# A nanobody against a helix-turn-helix regulator from Rothia kristinae

The target was a helix-turn-helix transcriptional regulator from Rothia kristinae, possibly a single domain of the protein.

Target sequence: MRTRAEVAKNVRAALGAARVSQAGAAKALGMSPGTFNRRVNGKTAFDVEELERLATFLDVPYSQLVEVTPR

Starting nanobody, numbered sequentially along the chain: QVQLQESGGGLVQAGGSLRLSCAASERDSSIYAMGWFRQGPGKEREFAAAINLYIGRTYYADSVKGRFTISRDNDKNTVYLQMNSLKPDDTAVYYCAAATVLPFVTPDSEEGVAYWGQGTQVTVSS

Computed backbone of the complex, before any changes:
Amino acid sequence: MRTRAEVAKNVRAALGAARVSQAGAAKALGMSPGTFNRRVNGKTAFDVEELERLATFLDVPYSQLVEVTPR
Amino acid sequence: QVQLQESGGGLVQAGGSLRLSCAASERDSSIYAMGWFRQGPGKEREFAAAINLYIGRTYYADSVKGRFTISRDNDKNTVYLQMNSLKPDDTAVYYCAAATVLPFVTPDSEEGVAYWGQGTQVTVSS
Repeated sequence: MRTRAEVAKNVRAALGAARVSQAGAAKALGMSPGTFNRRVNGKTAFDVEELERLATFLDVPYSQLVEVTPR
Repeated sequence: QVQLQESGGGLVQAGGSLRLSCAASERDSSIYAMGWFRQGPGKEREFAAAINLYIGRTYYADSVKGRFTISRDNDKNTVYLQMNSLKPDDTAVYYCAAATVLPFVTPDSEEGVAYWGQGTQVTVSS
């Protein structure tokens, strides 16, 4: 499984748990809706700073966004 | 440019209550948190309370936890600080602050603050 796809899935899950729309998150991070959409759907990769800002914005650990949880 | 307008400060007896308000003149889409820092006589400015405007998470300094409650209106342009059980040590200038998202900079840090209010004086008499 690609790291990009895993990260995109983790970000979508964190947004859902926080009840934050993708549009709201894009706005808070100063990203265009199209760029954010490509990130969260795994079409392009989030960079490290974007993930750090997402972690801060959502008040979740950075590791939650970037790691695959063992079974 | 966002301007922050505080109101609600004043003189109150120990054990009393005050409610501070801070209204933003317009919404800056990059602002995700608002709150208050305070500076008492002869002290450095310190964090008091903040709220993440998107997720609703609140943050409090240990010194005010359980006595102060931060909240926001539905439009996310105004935040309120309900201050109960006030003590003389709460005497300070209270500054409204609005923050942007920076990596690893939590709402209790001045580092992320993009806009400051002018401050409102709260004086708690014995």

The site was largely helical. It combined nonpolar target residues, including A28, L29, F57 and L58, with the charged K27, E49, E52, R53 and D59. All structures and binding effects described here came from computation, and none was measured.

## Round 1: S30T

S30T, in CDR1, improved predicted binding and gave the first new lead. Serine had only grazed the target's K27 and A28; threonine did the same and also brushed the target's G30. Its extra methyl group may have fitted this edge of the site a little more closely without crowding it.

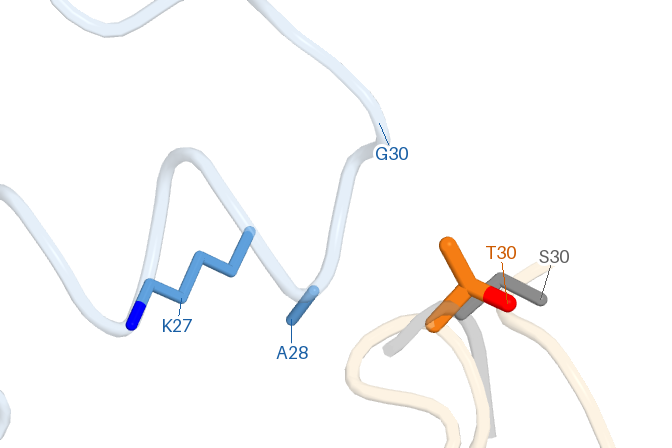
S30T beside target K27, A28 and G30, with the old side chain in gray, the new one in orange and target residues in blue. These views use one predicted model apiece and draw its polar contacts as dashes; the text counts only contacts that most of the models share.

## Round 2: S29P

The calculation favored S29P, and it was carried forward. Both serine and proline at this CDR1 position rested against the target's K27, while the binder's V101 regained a contact with target L29. Proline restricts the backbone, so it may have steadied the loop in a suitable shape.

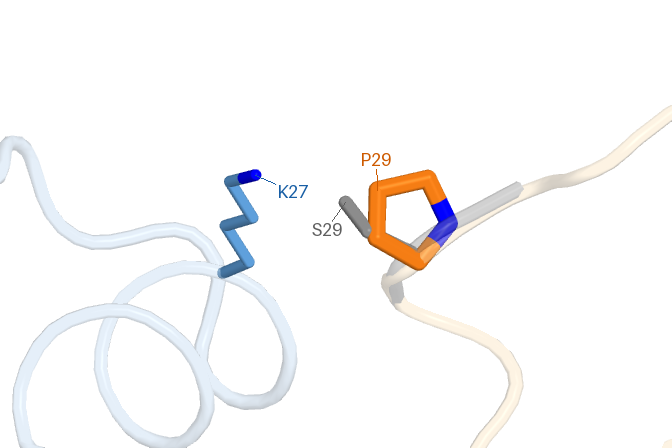
S29P with target K27.

## Round 3: Y32V

Y32V was expected to hurt badly and was discarded. The CDR1 tyrosine had lain against the target's F57, and with valine no reliable binding arrangement emerged. A short, branched side chain probably could not replace the broad face of an aromatic ring.

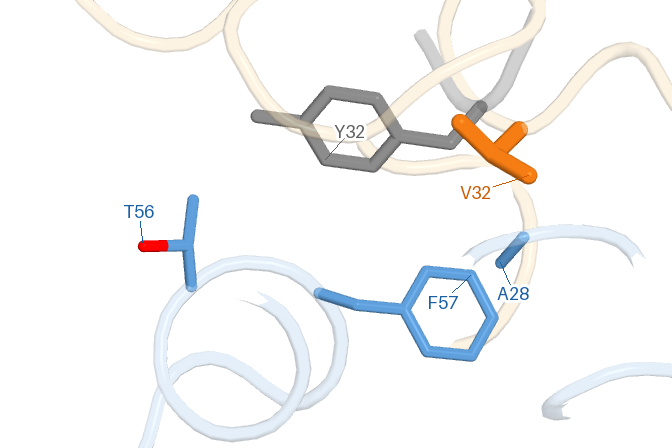
Y32V with target A28, T56 and F57.

## Round 4: Y54F

With Y54F, computed binding went down sharply, so the current lead kept its tyrosine. Both rings packed against the target's G24, A28 and F57 from CDR2, but the binder's V101 lost its contact with target L29 and its backbone hydrogen bond to R53. Removing the hydroxyl may have shifted the fit, although the local contacts did not explain so large a penalty.

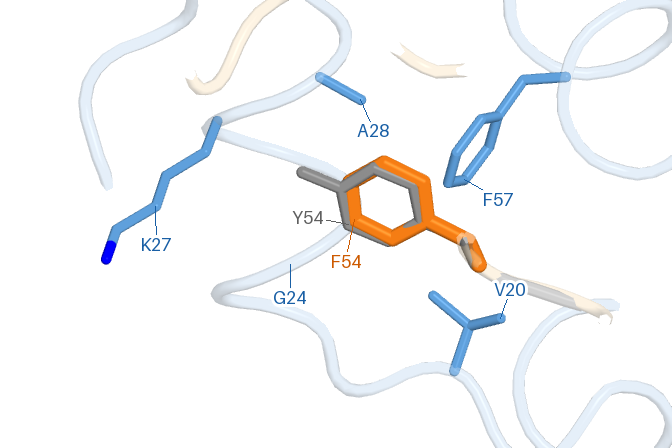
Y54F with target V20, G24, K27, A28 and F57.

## Round 5: T30W

The predicted effect of T30W was strongly negative, and threonine stayed. Tryptophan replaced light contacts with the target's K27, A28 and G30 by firmer packing on its L29, G30 and R53. Closer contact brought no benefit, perhaps because the bulky ring was awkward to accommodate here.

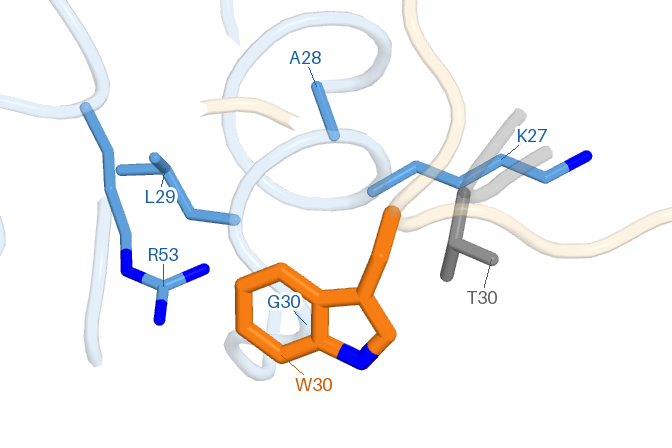
T30W with target K27, A28, L29, G30 and R53.

## Round 6: Y32E

Y32E greatly reduced predicted binding and was rejected. Tyrosine had packed against the target's F57, whereas the glutamate variant could not be placed on the target with confidence. Loss of the ring was a likely cause, and a charged carboxylate is also a poor partner for a nonpolar face.

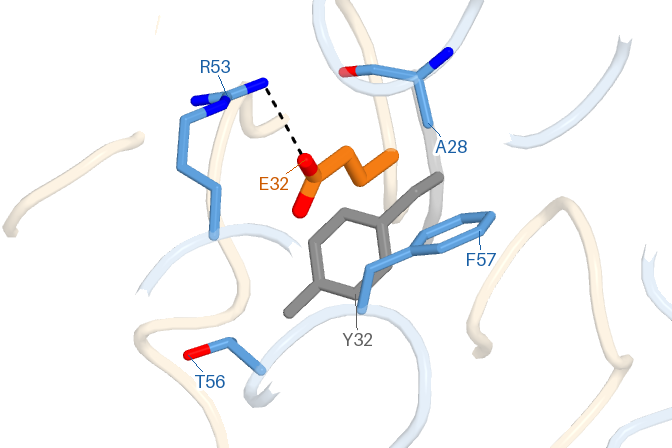
Y32E with target A28, R53, T56 and F57.

## Round 7: V101P

V101P, in CDR3, left predicted binding essentially unchanged and was not adopted. Valine had packed against the target's L29, R53, T56 and F57; proline retained only the F57 packing and the backbone hydrogen bond to R53. New contacts with target T56, packing from the binder's Y32 and a backbone hydrogen bond from its L102, may have compensated.

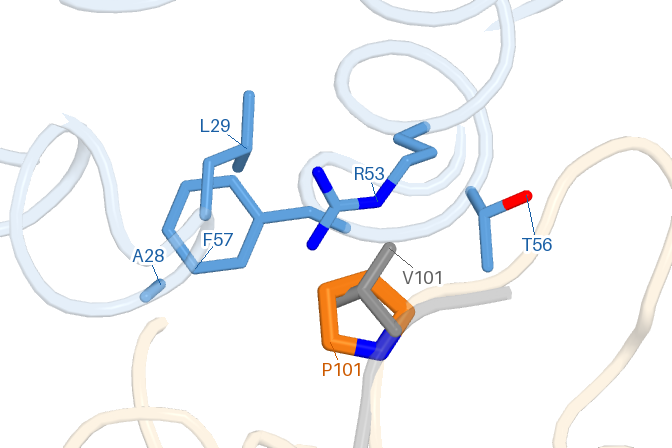
V101P with target A28, L29, R53, T56 and F57.

## Round 8: V105I

The calculation strongly disfavored V105I, leaving the current lead in place. This CDR3 valine had only skimmed the target's T56, yet isoleucine yielded no dependable model of the complex. So faint a contact could not explain the result; the longer side chain may have disturbed the loop itself.

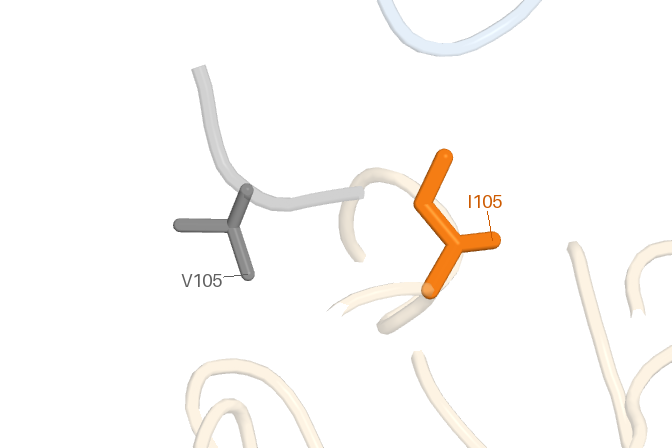
V105I laid onto the earlier design's pose, with no target residue near enough to be drawn.

## Round 9: F104G

Computed binding went up with F104G, which joined S30T and S29P in the current lead. Glycine gave up the phenylalanine's packing against target E52 but preserved the backbone hydrogen bond to target T56. The ring may have been a poor neighbor for that acidic residue, or glycine may have let CDR3 settle more comfortably.

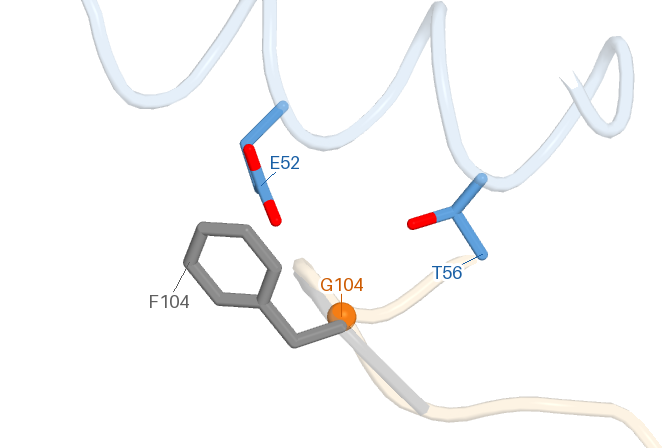
F104G with target E52 and T56.

## Round 10: Y32N

Y32N was expected to hurt severely and was dropped. Tyrosine's contact with target F57 again gave way to an uncertain binding arrangement. Nonpolar, acidic and neutral polar replacements had now fared alike, pointing to their shared lack of a large aromatic ring.

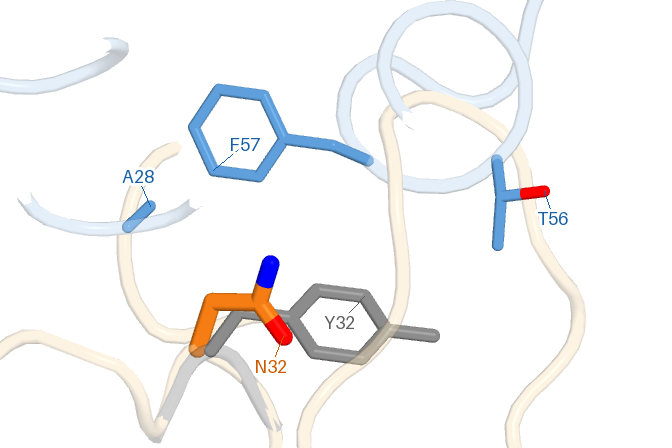
Y32N laid onto the earlier design's pose, with target A28, T56 and F57.

## Round 11: P107V

The predicted effect of P107V was neutral, and proline was retained. Neither residue made lasting contact with the target from this part of CDR3. The binder's V101 lost its backbone hydrogen bond to target R53 at no evident cost, suggesting that this bond was dispensable.

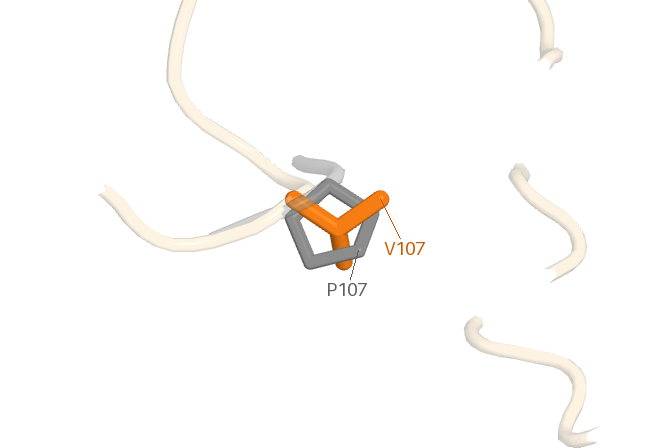
P107V, with no target residue close enough to be shown.

## Round 12: T100V

Predicted binding stayed about level with T100V, so the current lead stood. Valine resembles threonine in shape, with a methyl in place of the hydroxyl. Neither engaged the target steadily from this CDR3 position, which probably explained the indifference.

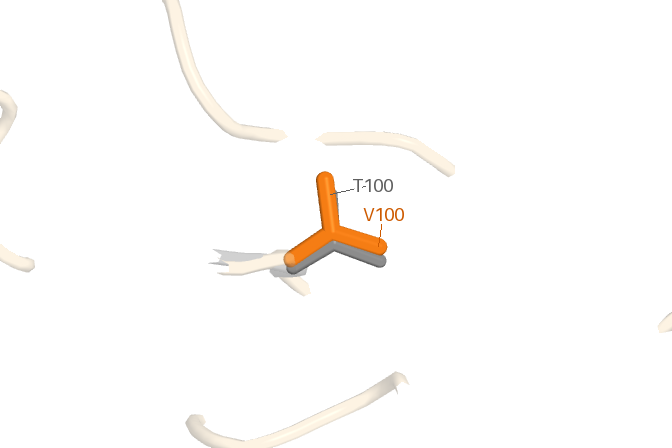
T100V, with no target residue within drawing range.

## Round 13: A99L

A99L was neither favored nor disfavored by the calculation and was not kept. Like alanine, the larger leucine formed no persistent target contact from the start of CDR3. The backbone hydrogen bond between binder V101 and target R53 disappeared, again without apparent penalty.

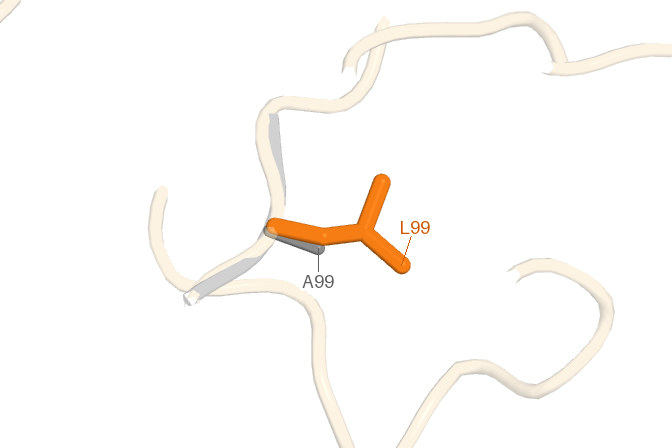
A99L, with no target residue near enough to appear.

## Round 14: N52L

N52L reduced predicted binding and was set aside. The CDR2 asparagine had hydrogen-bonded to the backbone of target F57, which leucine's side chain cannot do. Leucine instead leaned on target D59, while the binder's Y59 lost its packing there and V101 lost its bond to target R53. Trading a polar partner for a hydrocarbon beside an acid probably accounted for the decline.

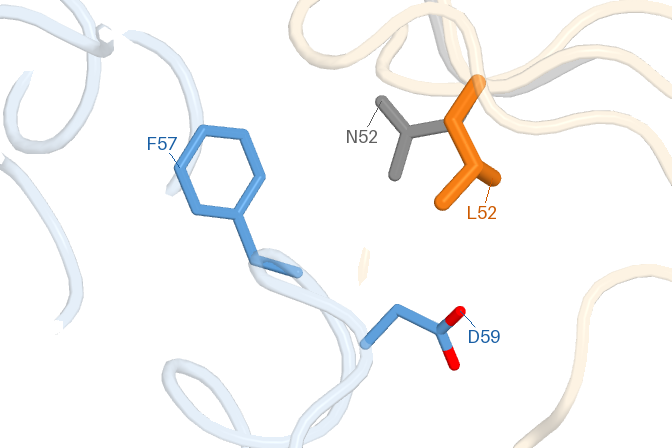
N52L with target F57 and D59.

## Round 15: V105H

For V105H the predicted effect was negative, and valine remained. A glancing contact with target T56 became a backbone hydrogen bond, so the contacts alone did not explain the loss. Together with the isoleucine result, this suggested that the loop had little tolerance for a larger residue here.

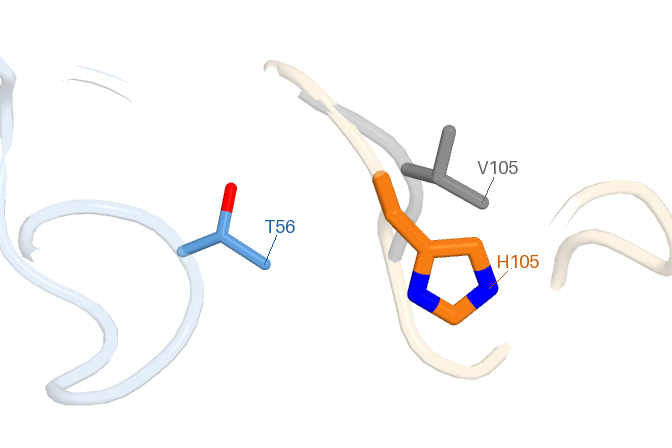
V105H with target T56.

## Round 16: T30Y

Computed binding went down with T30Y, which was not carried forward. Tyrosine packed against target G30 but gave up threonine's light contacts with target K27 and A28. The penalty was milder than for tryptophan, consistent with a position better suited to a small side chain.

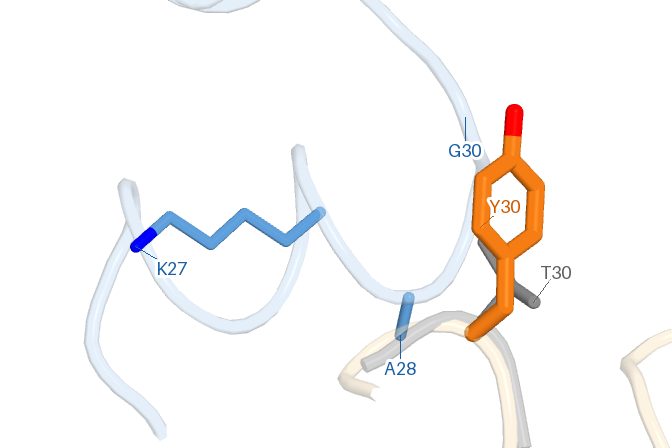
T30Y with target K27, A28 and G30.

## Round 17: P103E

P103E left predicted binding about the same, and the current lead was retained. The CDR3 proline had packed against the target's E49, E52 and R53. Glutamate still packed on the last two and formed a salt bridge with R53, but brought its negative charge close to E49 and E52. Attraction and repulsion may have canceled. The binder's V101 also lost its backbone bond to target R53.

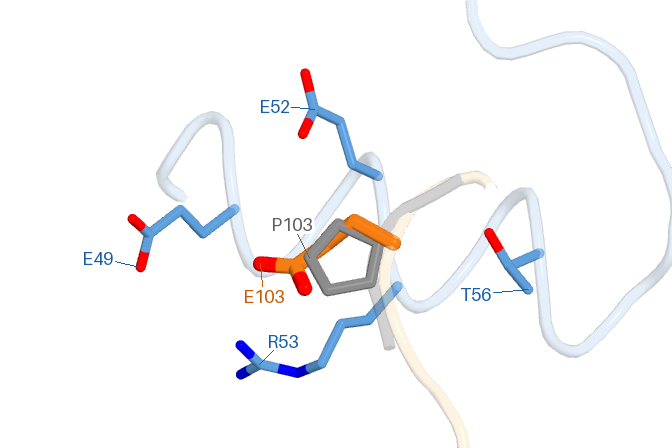
P103E with target E49, E52, R53 and T56.

## What the target wants from a binder

The best design combined S29P, S30T and F104G. Its predicted binding was far better than that of the starting nanobody, and its interface was modelled with confidence.

Final sequence: QVQLQESGGGLVQAGGSLRLSCAASERDPTIYAMGWFRQGPGKEREFAAAINLYIGRTYYADSVKGRFTISRDNDKNTVYLQMNSLKPDDTAVYYCAAATVLPGVTPDSEEGVAYWGQGTQVTVSS

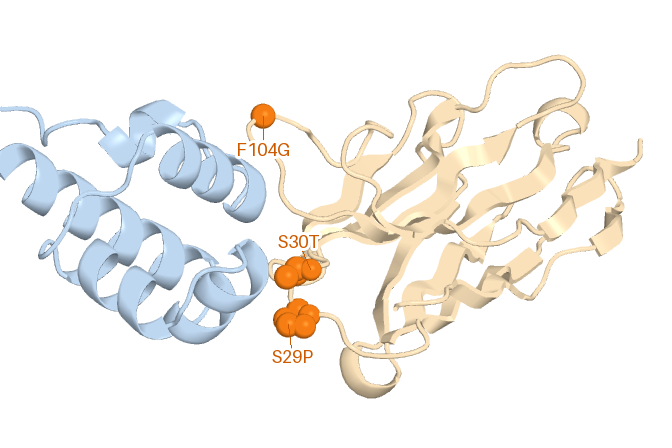
The final complex, with the target in pale blue, the binder in pale orange and side chains that differ from the start as orange spheres.

The predictions favored a binder that surrounded target F57, with tyrosines at binder positions 32 and 54, asparagine at 52 bonding to the target backbone, and a compact nonpolar residue, valine or proline, at 101. Nearby, binder I55 packed against target L58, while binder R57 and Y59 met target D59 through a salt bridge and a hydrogen bond; these three binder positions were never varied.

Around this core, the calculation preferred modest side chains on the binder: proline at 29, threonine at 30, valine at 105, and glycine at 104, where the backbone bond to target T56 needed no side chain. Changes at binder positions 99, 100 and 107 offered nothing, nor did an acid at 103 facing the target's mixed charges. The changes to avoid, on these predictions, were removing the ring at binder position 32 or the hydroxyl at 54, making 52 nonpolar, and placing large aromatics at 30 or extra bulk at 105.